Q: A tryptophan, set in a helix, stands out at this site on a SnoaL-like domain-containing protein. The binder is a nanobody, numbered sequentially along its chain.

The target: MSLYAKIKAAEDSRDVDAYLACLHDDFVFVRHQSGTEVTKAEWAPTVTAMMESSALEISKQRCLYENDDIMIEHQFMKFADGTSEAVLVVNHIKDGKIIRVETGATPIK

The starting nanobody: QVQLVESGGGLVQAGGSLRLSCAASGIKFSLNVPAWYRQDPGKQRALVARILHDGKTKYDDSVKGRFTISRDNAKNTVHLQMNSLKPEDTAVYYCNALDLREMYLYWGQGTQVTVSS

What surrounds that tryptophan?

A: The target's W43 shares the helical part of the site with P45, T46, A49, M50 and E52. Strands supply nonpolar residues such as M77 and F79, along with charged R31 and E85, while loops contribute S53, A55, A80 and D81. Every structure and binding effect discussed here is computed, and none is measured. Each mutant is compared with the template, meaning the best design so far.

Q: The binder's M103, in CDR3, rests against the target's W43, M50 and M77. What does M103G do?

A: Predicted binding is weaker. Glycine makes a backbone hydrogen bond to the target's R31, which apparently cannot replace a side chain nestled among nonpolar residues.

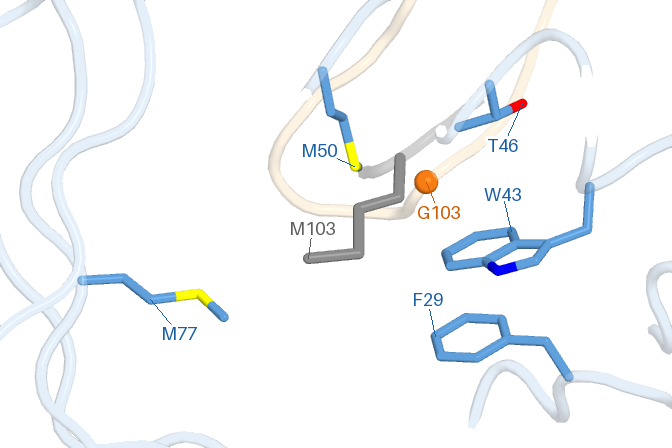
M103G near the target's W43, M50 and M77, with the old side chain gray, the new one orange and target residues blue. Throughout, dashed lines are the polar contacts of just the one model drawn; the discussion ignores those that don't recur across predictions.

Q: In CDR2, the binder's R50 lies against the target's A49 and forms a salt bridge with its E52. How does R50S fare?

A: It is predicted to weaken binding. Serine keeps no steady hold on the target, and the binder's L52 loses the target's E52. The side chain is probably too short to reach across.

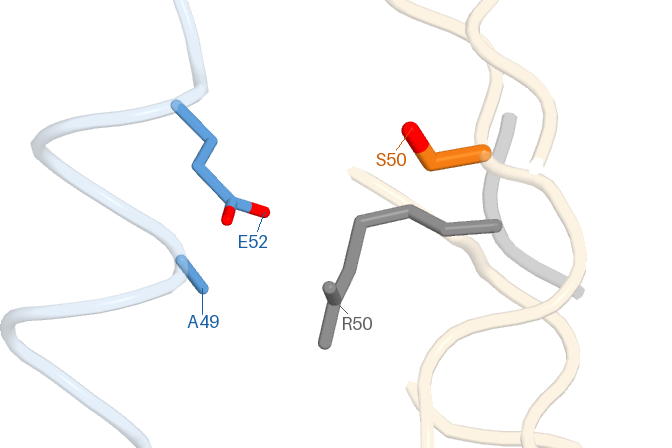
R50S with the target's A49 and E52.

Q: And R50Y, putting a ring where the arginine meets the target's A49 and E52?

A: Predicted binding is far weaker. No reliable pose emerges, so there are no new contacts to read. A rigid ring may fit poorly where a flexible, charged chain lay.

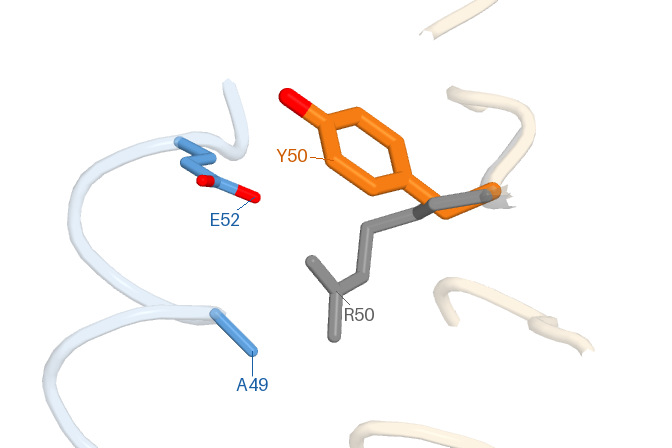
R50Y laid onto the earlier design's pose, with the target's A49 and E52.

Q: What about R50Q, a neutral polar chain in place of those same contacts?

A: That swap is predicted to diminish binding. Glutamine touches the target's S53 instead. The binder's K58 trades its salt bridge with the target's E52 for a hydrogen bond to that residue's backbone. The binder's L31 and L52 lose the target's A80 and E52, respectively, while its M103 gains the target's F29. Arginine seems to help set how the whole nanobody sits.

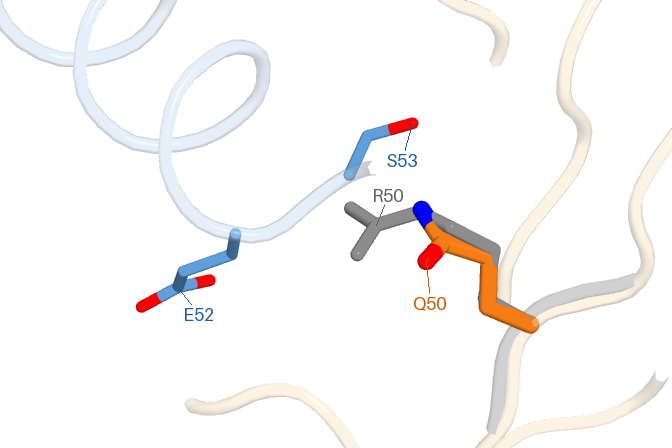
R50Q with the target's E52 and S53, the old binder laid onto the new pose.

Q: The binder's L105, in CDR3, leans on the target's helical P45 and T46. What comes of L105M?

A: It is predicted to strengthen binding, and this mutant becomes the template. Methionine keeps the same partners, and the binder's neighboring Y104 now reaches the target's V38. An unbranched, flexible chain may let the loop settle more comfortably against the helix.

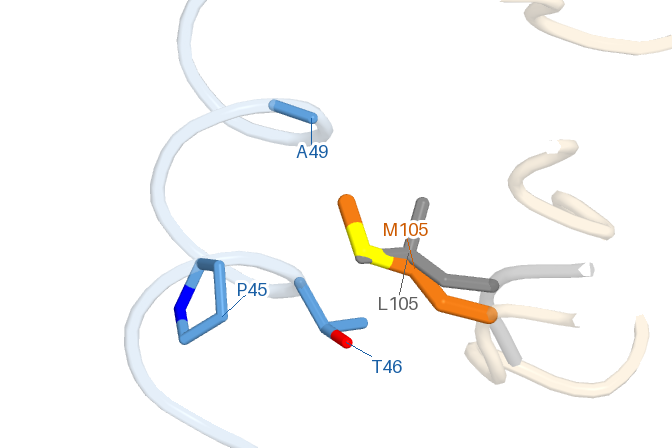
L105M beside the target's P45, T46 and A49.

Q: The binder's H53, in CDR2, touches the target's loop residues A55 and A80. How does H53F compare?

A: Predicted binding is weaker. Phenylalanine touches both alanines too, but the binder's L98 loses the target's M50 and its Y104 loses the target's V38. The larger ring may nudge the nanobody enough to loosen CDR3.

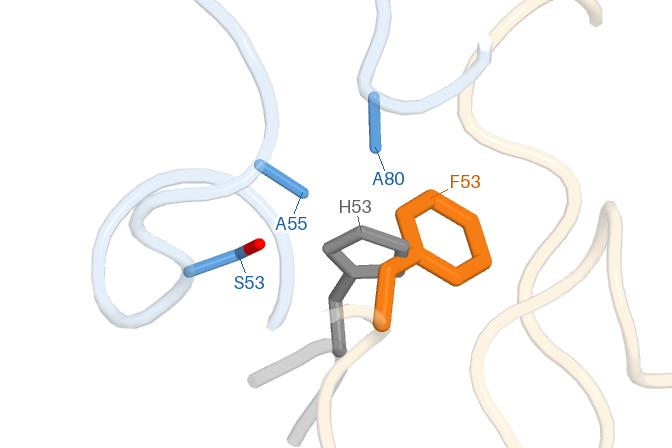
H53F with the target's S53, A55 and A80.

Q: In this template, the binder's L100, in CDR3, only grazes the target's S53, A55 and F79. What happens with L100V?

A: The swap is predicted to boost binding, so it joins M105 in the template. Though smaller, valine sits firmly against the target's M50, A55 and F79. Branching close to the backbone probably suits this nonpolar hollow better than leucine's shape does.

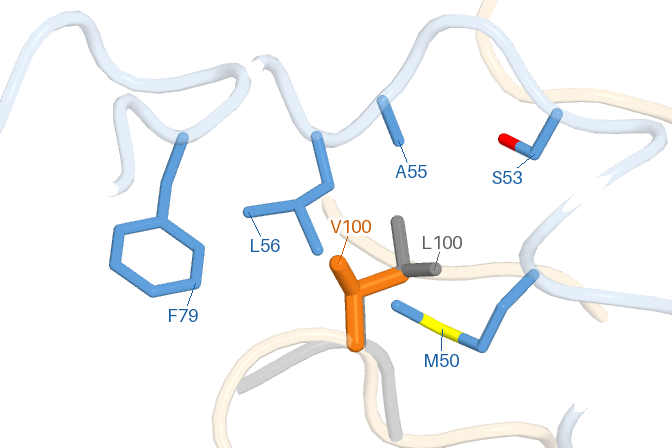
L100V among the target's M50, S53, A55, L56 and F79.

Q: The binder's L31, in CDR1, rests against the target's D81. What is the effect of L31R?

A: It is predicted to be very harmful. Despite the nearby aspartate, the new arginine finds no lasting partner. The binder's H53 and Y104 lose the target's A55 and V38, respectively, though its M103 picks up the target's F29. The binder's R101 already pairs with that aspartate, so another positive charge may be unwelcome.

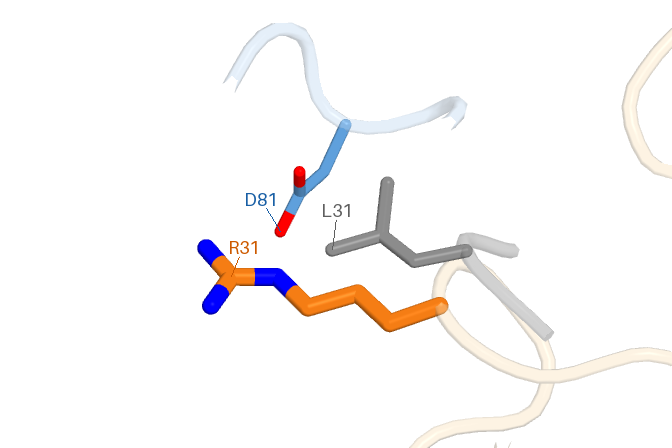
L31R beside the target's D81.

Q: The binder's R50 still touches the target's A49 and pairs with its E52. What does R50Y do in the present template?

A: Predicted binding is again much weaker. This time there is a pose, with tyrosine against the target's S53. The binder's M103 gains the target's F29, but its K58 no longer lies against the target's E52 and its V100 loses the target's A55. The ring appears to disturb its neighbors without replacing what arginine supplied.

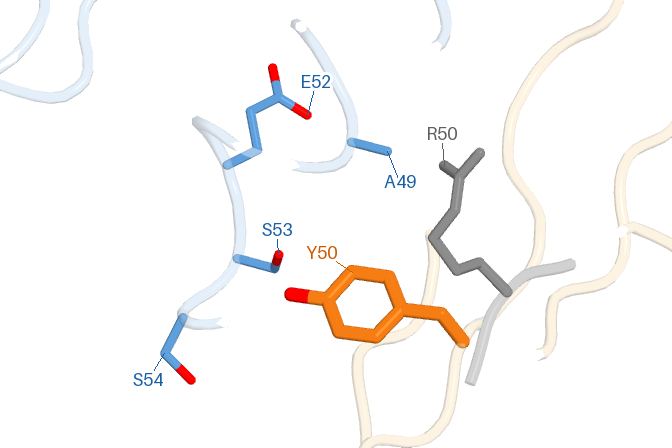
R50Y with the target's A49, E52, S53 and S54.

Q: The binder's L98, in CDR3, now lies on the target's helical A49 and M50. How about L98Y?

A: It is predicted to weaken binding. Tyrosine keeps both partners and adds the target's T46, but the binder's V100 loses the target's M50. The ring may cover more helix at the cost of its neighbor's fit.

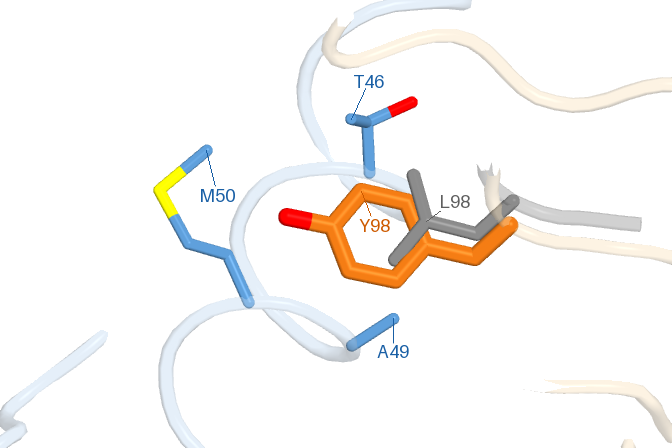
L98Y against the target's T46, A49 and M50.

Q: The binder's R101, also in CDR3, lies against the target's F79, forms salt bridges with its D81 and E85, and hydrogen-bonds to its T83. What follows from R101L?

A: Predicted binding is far weaker, and the model cannot place the nanobody with confidence. Leucine could in principle lean on a phenylalanine, but it offers neither charge nor side-chain hydrogen bonds, which this acidic patch likely needs.

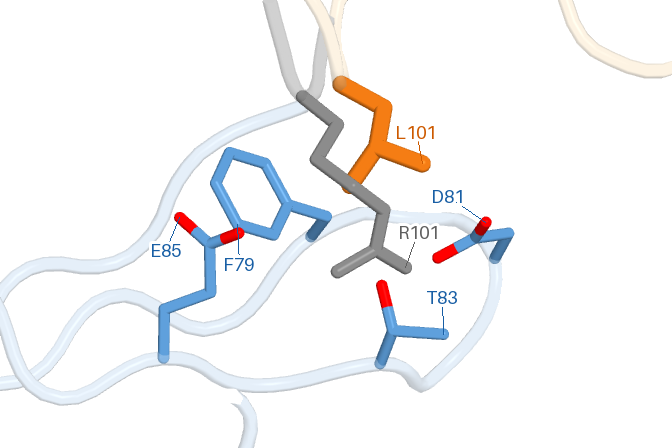
R101L with the target's F79, D81, T83 and E85.

Q: Back at the binder's R50, with its contact to the target's A49 and salt bridge to E52, what does R50L give?

A: It is predicted to diminish binding sharply. Leucine merely brushes the target's A49. The binder's L98 loses that alanine, and its V100 loses the target's A55 and F79, while its M103 gains the target's F29. A branched nonpolar chain here seems to unsettle CDR3 as well as removing the charge.

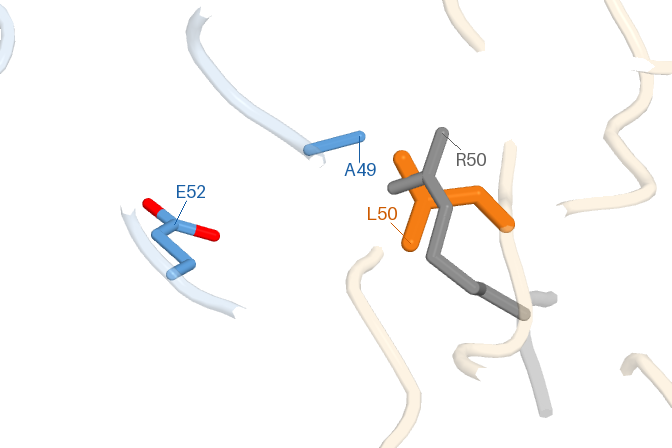
R50L with the target's A49 and E52.

Q: The binder's V100 sits against the target's M50, A55 and F79. What about V100I?

A: Predicted binding is about the same, and the template keeps valine. Isoleucine has the same partners, and the binder's L52 gains contact with the target's E52. Both residues branch next to the backbone, which supports the idea that this shape matters.

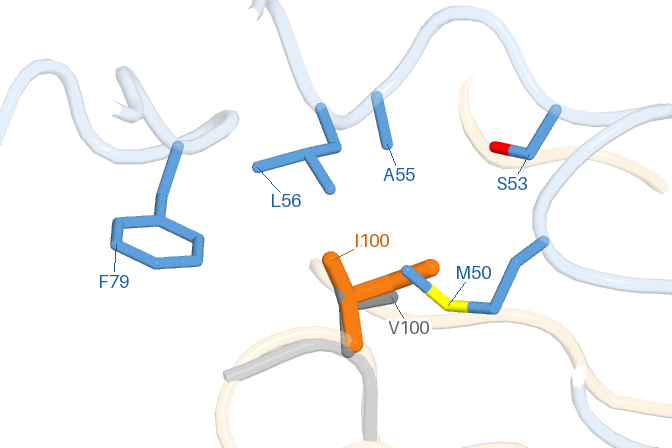
V100I among the target's M50, S53, A55, L56 and F79.

Q: The binder's M103 still meets the target's W43, M50 and M77. How does M103F turn out?

A: The swap is predicted to be harmful. Phenylalanine keeps those partners and adds the target's L56, but the binder's V100 loses the target's F79. Taken with the glycine mutant, this suggests a pocket that needs filling, but by something more pliable than a ring.

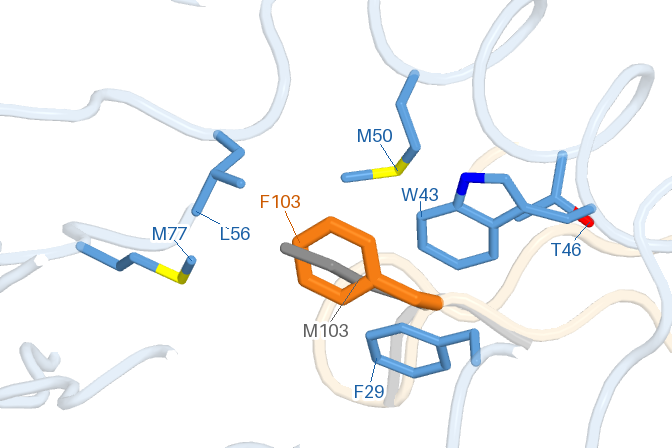
M103F among the target's F29, W43, T46, M50, L56 and M77.

Q: The binder's L52, in CDR2, makes only glancing contact with the target's E52 in this template. What does L52F change?

A: Predicted binding is stronger, and the swap is carried forward with V100 and M105. Phenylalanine lies against the target's E52 and S53, where the helix gives way to a loop. The binder's R50 loses its salt bridge with that glutamate, so the ring's broader contact presumably outweighs the loss.

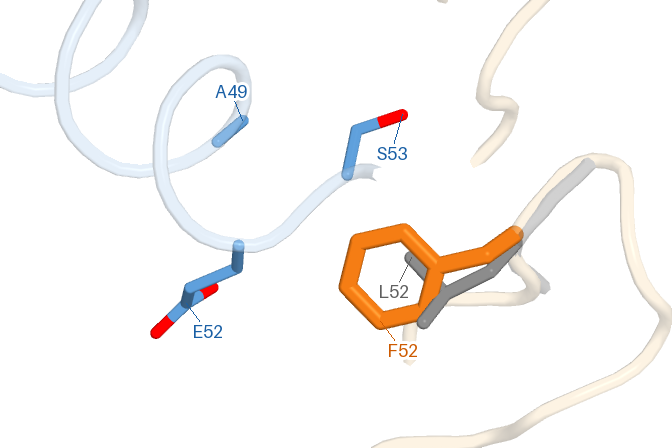
L52F with the target's A49, E52 and S53.

Q: Next door, the binder's H53 still touches the target's A55 and A80. And H53Y?

A: It is predicted to weaken binding greatly. Tyrosine touches the same alanines, so the contacts do not explain the drop. Since phenylalanine also fares worse than histidine, room for a ring may be limited.

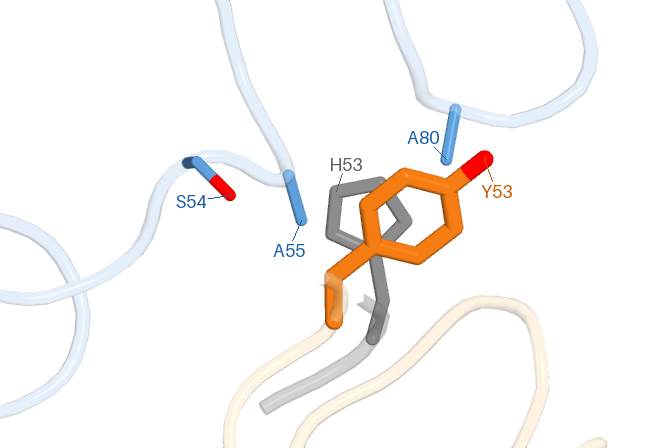
H53Y with the target's S54, A55 and A80.

Q: The binder's L31 now meets both A80 and D81 on the target. How does L31I fare?

A: It is predicted to be harmless but no improvement, so leucine stays. Isoleucine keeps both partners, although the binder's R50 loses the target's A49. A nonpolar chain of similar size seems to serve as well.

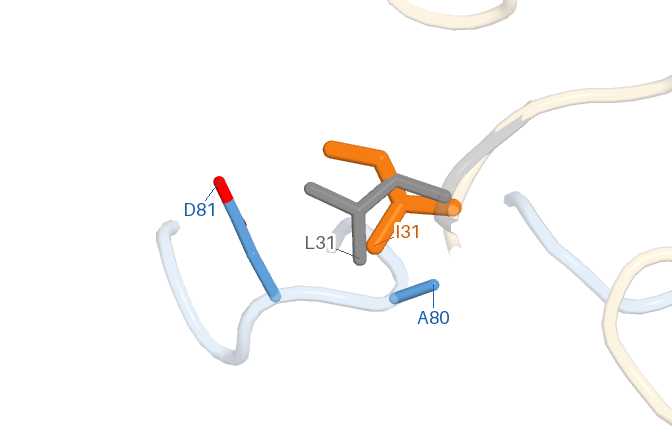
L31I beside the target's A80 and D81.

Q: In this template, the binder's R50 touches just the target's A49, with no salt bridge. What does R50L do here?

A: Predicted binding is far weaker, with no trustworthy pose. The salt bridge therefore cannot be the whole explanation for arginine's value. Its length or its charge near an acidic surface may matter, or it may support the binder's own loops, but the contacts do not settle this.

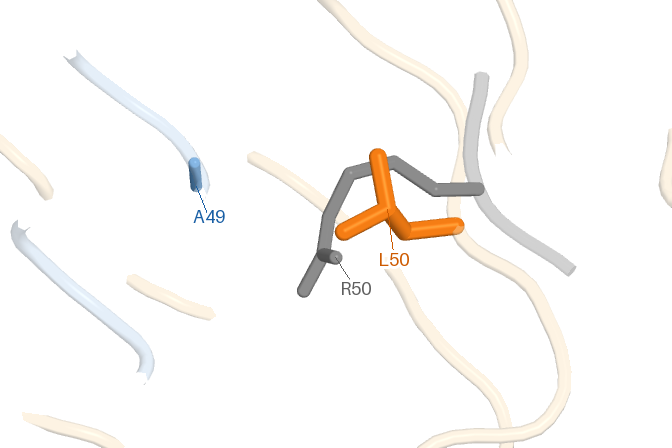
R50L with the target's A49.

Q: The binder's V100 is now surrounded by the target's M50, A55, L56 and F79. What is the result of V100F?

A: It is predicted to be very harmful. Phenylalanine keeps the target's M50 and A55 and reaches its S53, but loses its L56 and F79. The binder's L98 and M103 gain the target's T46 and F29, respectively. The ring is probably too large for the hollow and shifts toward its rim.

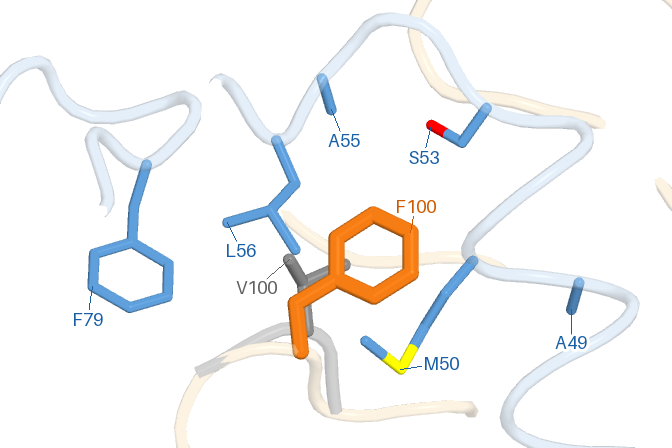
V100F among the target's A49, M50, S53, A55, L56 and F79.

Q: Which design comes out best overall?

A: The one carrying L52F, L100V and L105M. Its predicted binding is far stronger than the starting nanobody's, and its interface is modelled with confidence.

Its sequence: QVQLVESGGGLVQAGGSLRLSCAASGIKFSLNVPAWYRQDPGKQRALVARIFHDGKTKYDDSVKGRFTISRDNAKNTVHLQMNSLKPEDTAVYYCNALDVREMYMYWGQGTQVTVSS

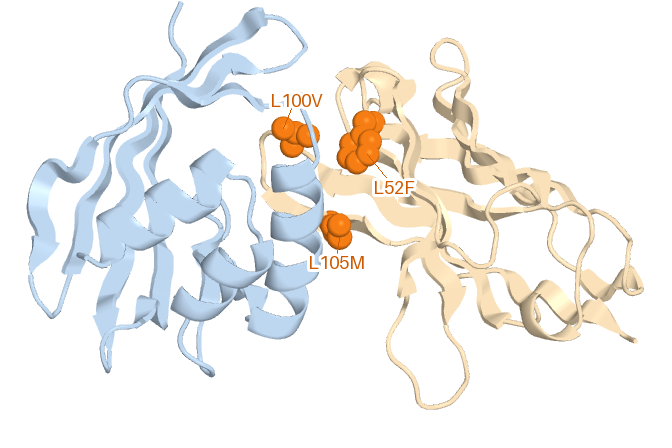
The whole final complex, with the target pale blue, the binder pale orange and the side chains that differ from the start as orange spheres.

Q: What does this target want from a binder?

A: The predictions favor a closely fitted nonpolar CDR3 with a charged anchor. The binder's M103 fills the space by the target's W43, M50 and M77, and position 100 takes valine or isoleucine against the target's M50, A55, L56 and F79. The binder's L98 and M105 cover the helix, while its R101 engages the target's D81, T83 and E85.

Outside CDR3, they favor arginine at binder position 50, phenylalanine at 52, histidine at 53, and leucine or isoleucine at 31. In the final model, the binder's K58 also pairs with the target's E52, its D54 hydrogen-bonds to the target's S54, and its E102, Y104 and Y106 gather around the target's R31. No swap tests those positions, so their importance is unknown.

The predictions argue against replacing the binder's R50 or R101, emptying its position 103, or putting arginine at its position 31. They also disfavor phenylalanine or tyrosine where tried at binder positions 50, 53, 98, 100 and 103. An added ring is predicted to help only at position 52, where the original side chain makes scant contact. Elsewhere, touching more of the target can cost a neighboring residue its fit.